Target, a DUF2635 domain-containing protein from Vibrio: MSLGKKLIFLKPKKTQVPVRKPEGGFLAEGGEDVERSAYWLRRIKDGDVLQPSDEEVEAIKKARADEKAKQLEQQKKAAKAKPQTDKGE

Starting design, an 89-residue minibinder: SNYYYYLKIEVNKEKGKINEKIIDKVLEIIAELFDAEDVKGIEFKGENIIEIKGAYSEKLLKKAMKEIIEVFKKNGIEIKRIIFEKKKQ

This is the structural model for those sequences.
């Protein structure tokens, strides 16, 4: 069991104020799971990030999964749409 | 200016374990006392060791140590060893 590896979903409080991640890069504008670390707990206390309700997080994750499924379905349709050859005519 | 502080607390795991409840309390203590980037790392090992690495303030780390010790006492956890060191970067 990995102690201290618990996740918490956070998003920037202000969409136009980027929030850096300790490992590099920026916290996703719509939010993402991060480690429940002292770093992120302090960013919450400072008002730089917020934890949406569980219901909001579920809705966000479902919307992302639905969009990914739509993109995958469109990629499969594009891959199946091969040019039809007219050699028989 | 180029010094940081290290704290290691080892507990007697036969008389109590560092569980997720204890971890949450330790993380809250650190998040309350230190700005987000003023501690480089916190590790929890083997359900019996806490390491706090790269703290920039001796005074605040000593205060964190005292608060963590109180958390351990209230939860029936026996401390086996404490190491507090000043280190040069």

The site on the target was rich in positive charge. It combined a helical stretch, carrying Ala38, Tyr39, Leu41, Arg42, Arg43 and Lys45, with loop residues that included Leu3, Lys6 and Arg36.

The starting binder met it mainly with its first helix and the following loop. Its acidic residues formed salt bridges: Asp24 with target Lys6 and Arg36, Glu28 with Arg36 and Lys45, Glu32 with Lys45, and Asp35 with Arg42. Binder Ile30, Ala31 and Ala36 lay against the target's helical stretch, while Ile23 and Glu47 rested on target Leu3. All structures and binding outcomes described here were computed, and none was measured.

## Candidate 1: D35P

The loop mutation D35P was predicted to be tolerated, and the starting design remained the template, the design to which each new mutation was applied. Binder Asp35 had formed a salt bridge with target Arg42, which proline only grazed. Elsewhere, binder Val39 gained contact with target Ala38 and Tyr39, and binder Ala31 lost contact with target Lys45. The new packing may have offset the losses.

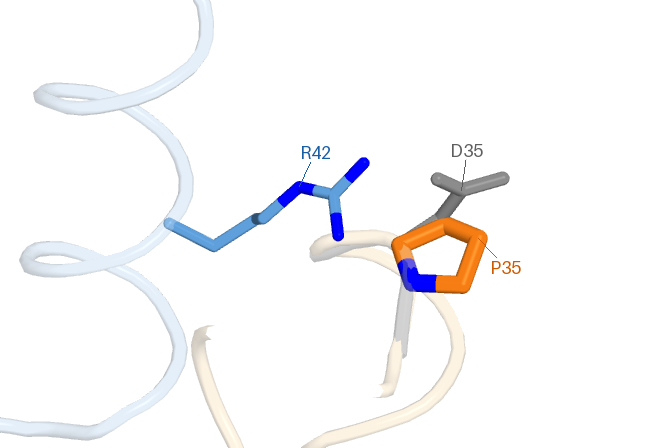
D35P beside target Arg42, with the old side chain in gray, the new one in orange and the target in blue. In every panel, a dashed line is a polar contact in that particular model; a bond that most other predictions lack is treated as absent in the text.

## Candidate 2: A36L

With A36L, in the same loop, predicted binding was far weaker. Alanine had nestled against target Tyr39, Arg42 and Arg43, whereas the leucine variant could not be placed reliably on the target. The space was probably too shallow for a larger side chain.

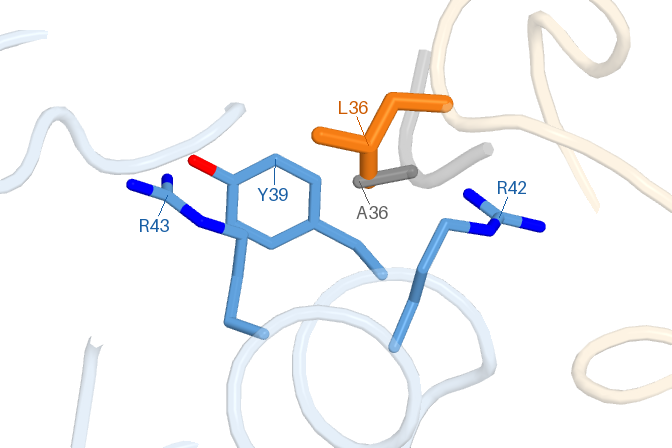
A36L with target Tyr39, Arg42 and Arg43.

## Candidate 3: G54V

G54V, in the binder's third strand, scored far below the template. Gly54 had no lasting target contact, yet the variant lacked a dependable bound arrangement. The contacts did not explain this, although glycine fits tight spaces and backbone angles that valine cannot, so the fold may have suffered.

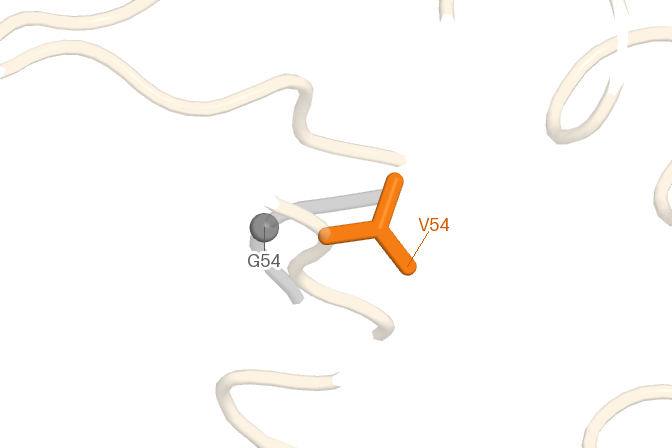
G54V, with no target residue near enough to draw.

## Candidate 4: D35V

The loop variant D35V was predicted to bind more weakly. The salt bridge to target Arg42 gave way to a glancing contact. Because proline had given up the same bridge without penalty, lost charge was an incomplete explanation. Valine may have suited the loop's shape less well, and it brought no compensating packing.

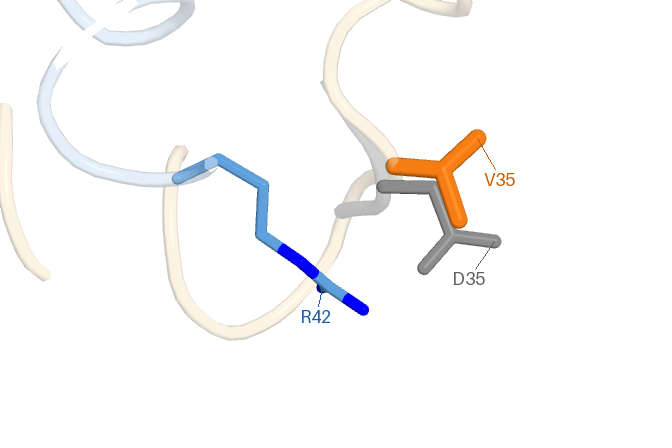
D35V beside target Arg42.

## Candidate 5: E37M

E37M, further along the loop, was predicted to be damaging. Binder Glu37 had only brushed target Tyr39, but with methionine the placement of the binder became uncertain. That faint contact explained little, though the glutamate's charge may have complemented the basic site from a distance.

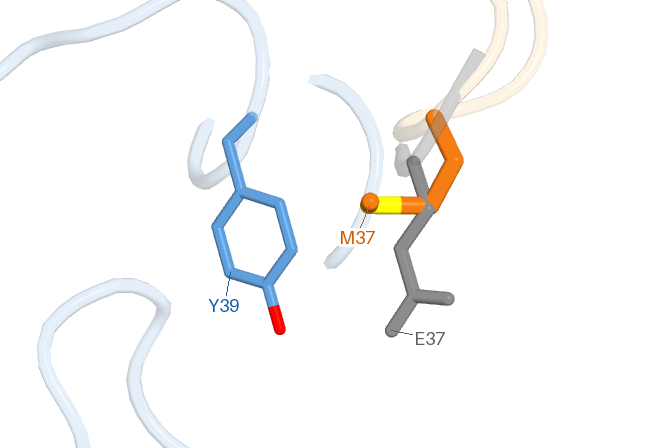
E37M beside target Tyr39.

## Candidate 6: A31D

Predicted binding fell sharply with A31D, in the first helix. Binder Ala31 had pressed against target Leu41, Arg42 and Lys45, and its backbone had hydrogen-bonded to Arg42. No convincing complex emerged with aspartate. Despite the positive charges nearby, a carboxylate was probably too large, or too costly to strip of water, in so close a fit.

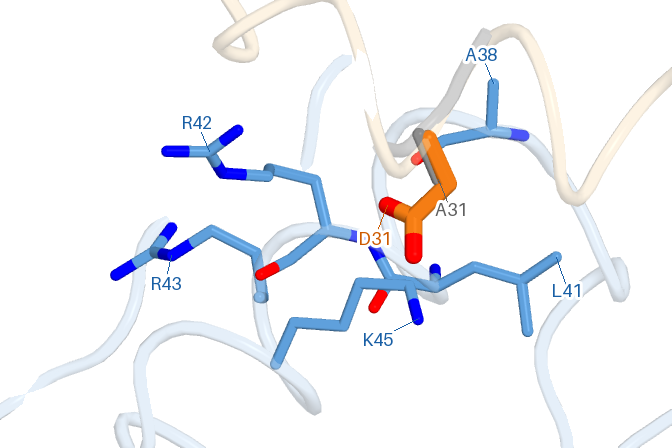
A31D laid onto the template's pose, with target Ala38, Leu41, Arg42, Arg43 and Lys45.

## Candidate 7: A36D

The loop mutation A36D scored far below the template. Alanine's snug fit against target Tyr39, Arg42 and Arg43 gave way to a poorly defined complex. Aspartate could in principle pair with arginine, but it fared like the nonpolar leucine, which suggested that size mattered more than charge.

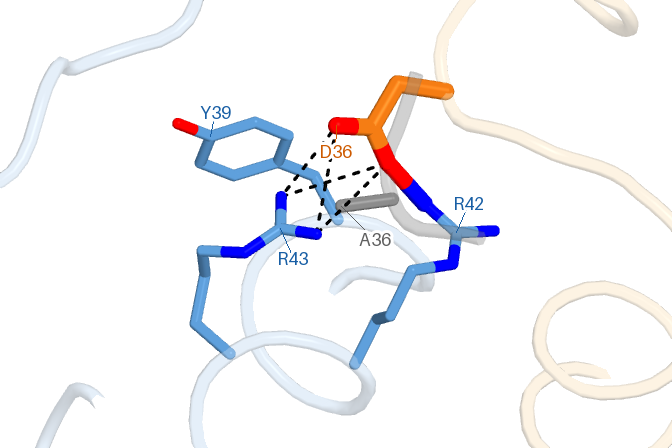
A36D with target Tyr39, Arg42 and Arg43.

## Candidate 8: L33Y

L33Y, at the end of the first helix, was predicted to be severely damaging. Binder Leu33 had made only marginal contact with target Arg42, and the tyrosine variant had no reliable docking position. The interface offered no clear cause, but the bulky ring may have disturbed the binder's internal packing.

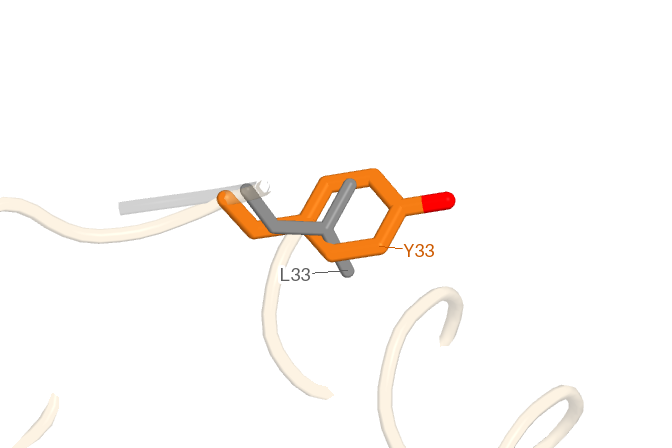
L33Y laid onto the template's pose, with no target residue close enough to draw.

## Candidate 9: A31K

The first-helix variant A31K was predicted to bind far more weakly. Alanine had fitted closely against target Leu41, Arg42 and Lys45, while lysine left the binding mode unresolved. Charge repulsion may have contributed, but the similar result with aspartate pointed to lack of room as the shared cause.

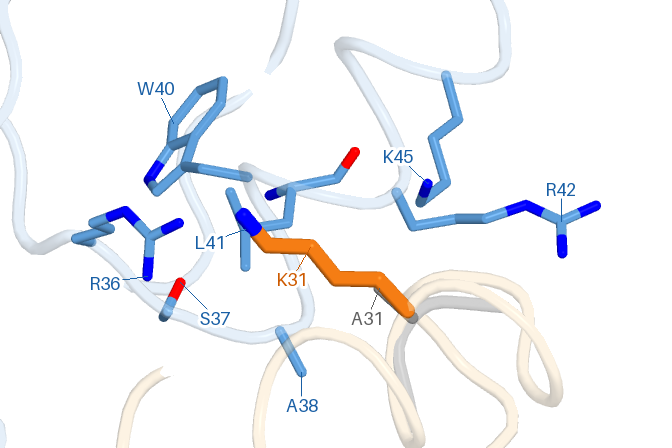
A31K laid onto the template's pose, among target residues including Ala38, Leu41, Arg42 and Lys45.

## Candidate 10: I18V

I18V, in the loop before the first helix, scored level with the template and was not retained. Isoleucine and valine both skimmed target Leu3, so shortening the side chain changed little. Binder Ala31 lost its contact with target Lys45 at no evident cost.

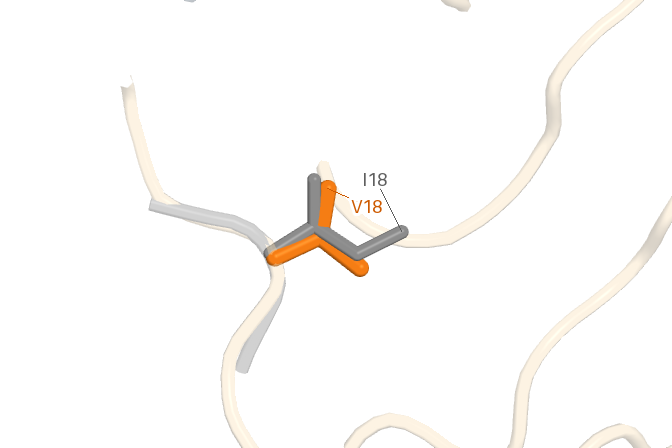
I18V, with no target residue within drawing distance.

## Candidate 11: I18K

With I18K at the same position, predicted binding was weaker. Lysine did not keep isoleucine's light touch on target Leu3, although binder Phe44 now met that residue. Binder Ala31 again parted from target Lys45, as it had harmlessly with valine. The contrast suggested that position 18 preferred a nonpolar side chain to a positive one.

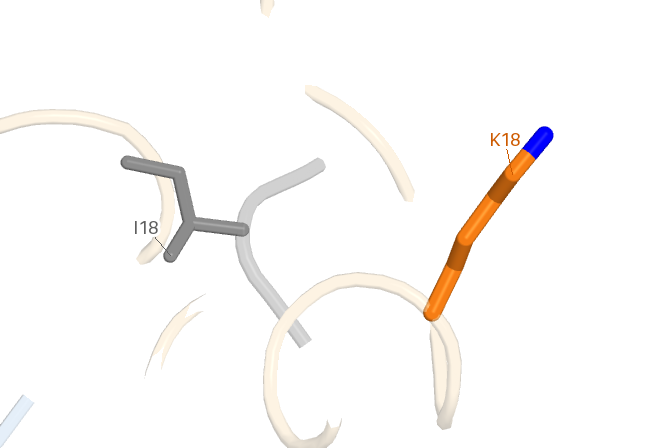
I18K, with the old binder laid onto the new pose and no target residue near enough to draw.

## Candidate 12: V39I

V39I, in the loop after the first helix, was predicted to be advantageous and became the template. Binder Val39 had made no consistent target contact, whereas isoleucine packed against target Ala38, Tyr39 and Arg42. The added carbon apparently bridged a small gap, extending nonpolar contact while preserving valine's branched shape.

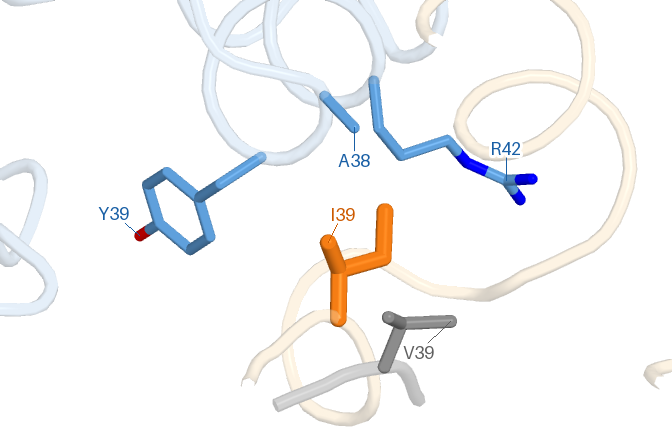
V39I with target Ala38, Tyr39 and Arg42.

## Candidate 13: E20Q

E20Q, early in the first helix, scored far below the new template. Binder Glu20 had scarcely reached target Lys6, and glutamine packed against it, so the contacts alone did not account for the decline. Removing a negative charge near that lysine may have cost more than the closer approach returned.

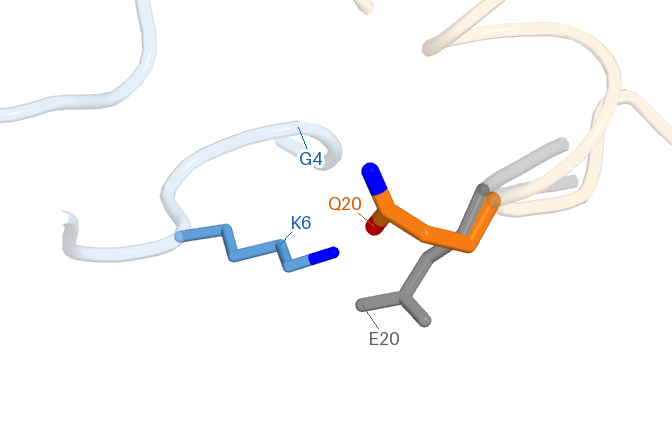
E20Q with target Gly4 and Lys6.

## Candidate 14: I23V

The first-helix variant I23V was predicted to bind more tightly and became the template, with V39I retained. Valine kept isoleucine's contact with target Leu3. In addition, binder Ile18 and Glu20 now packed against Leu3, and Glu20 hydrogen-bonded to the backbone of target Gly4. The smaller side chain probably let the target's N-terminal segment settle closer.

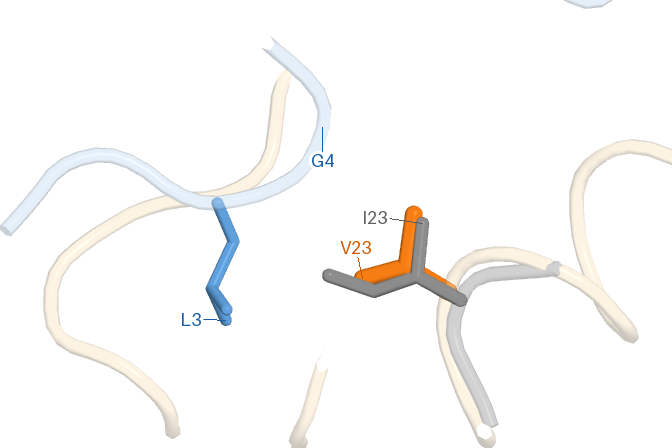
I23V with target Leu3 and Gly4.

## Candidate 15: E58K

E58K, in the binder's second helix, was predicted to be damaging. Neither glutamate nor lysine engaged the target steadily, so direct contacts gave no explanation. The charge reversal may have made the binder less complementary to the basic site at long range.

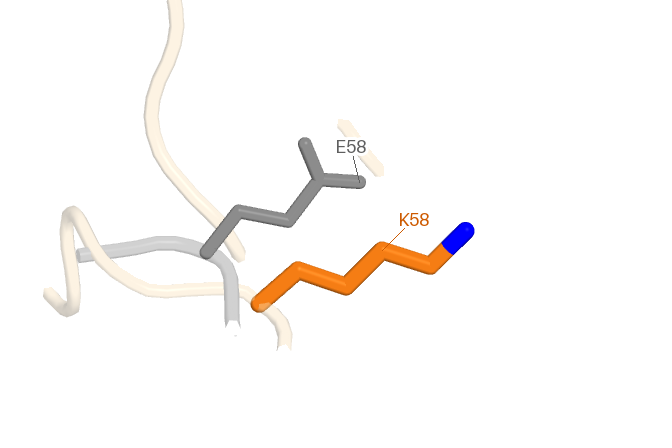
E58K, with no target residue close enough to show.

## Candidate 16: M65R

M65R, also in the second helix, left predicted binding essentially unchanged and was not carried forward. Neither side chain had a persistent target contact. Added positive charge was therefore not penalized everywhere on the binder.

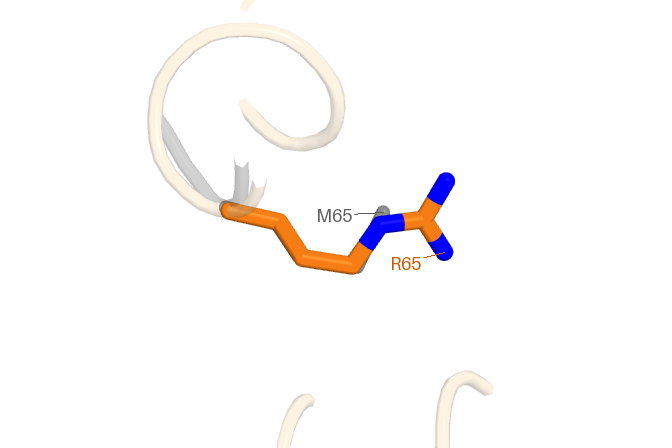
M65R, with no target residue near enough to appear.

## Candidate 17: A36E

Predicted binding was far weaker with the loop mutation A36E. Alanine had still been tucked against target Tyr39, Arg42 and Arg43, and glutamate yielded no trustworthy model of the complex. Its longer reach did not help, consistent with the crowding inferred for leucine and aspartate.

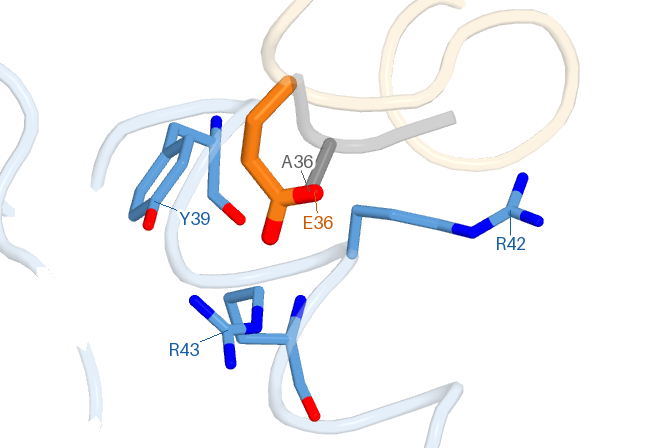
A36E laid onto the template's pose, with target Tyr39, Arg42 and Arg43.

## Candidate 18: K86R

K86R, in the binder's fourth strand, was predicted to be tolerated, and the template stayed as it was. The exchange preserved the charge at a position where neither residue held a contact with the target.

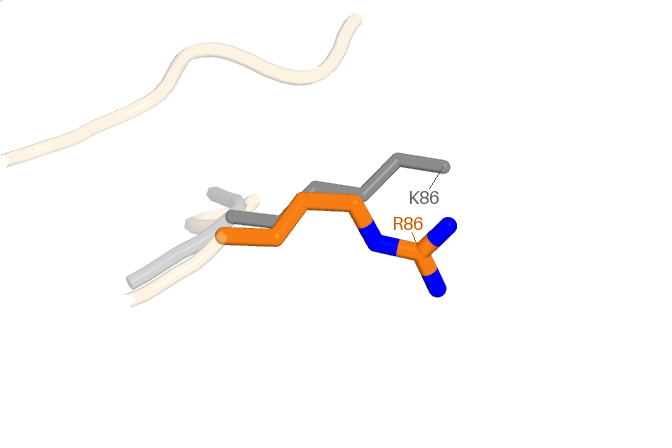
K86R, with no target residue within drawing range.

## The final design

The best design was candidate 14, which combined I23V with V39I and scored far above the start. Its interface was modelled with confidence.

Final sequence: SNYYYYLKIEVNKEKGKINEKIVDKVLEIIAELFDAEDIKGIEFKGENIIEIKGAYSEKLLKKAMKEIIEVFKKNGIEIKRIIFEKKKQ

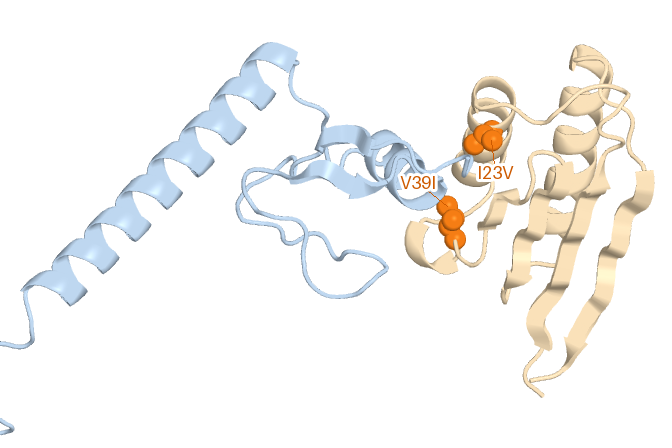
The final complex, with the target in pale blue, the binder in pale orange and the side chains changed by I23V and V39I as orange spheres.

## What the predictions favored

Against the target's helical stretch, the predictions favored small, closely fitted nonpolar side chains. Alanine was preferred at binder positions 31 and 36, where every larger replacement was severely damaging. Isoleucine at position 39 reached target Ala38, Tyr39 and Arg42, and binder Leu27 and Ile30 also covered Ala38. Target Arg42 was central, hydrogen-bonding to the backbone of binder Ala31 and Phe34 and pairing with Asp35, for which proline, but not valine, was an acceptable substitute.

Around target Leu3, the favored binder had valine at position 23 and isoleucine or valine at 18. Acidic residues complemented the neighboring loops: binder Glu20 lay by target Gly4 and Lys6, Asp24 paired with Lys6 and Arg36, and Glu28 with Arg36, although the latter two binder positions were never varied.

The predictions disfavored removing the negative charge at binder positions 20, 37 and 58, placing lysine at 18, and enlarging Leu33 or Gly54. Overall, they favored acidic groups around a snug nonpolar contact, with charge and bulk kept out of its tightest positions.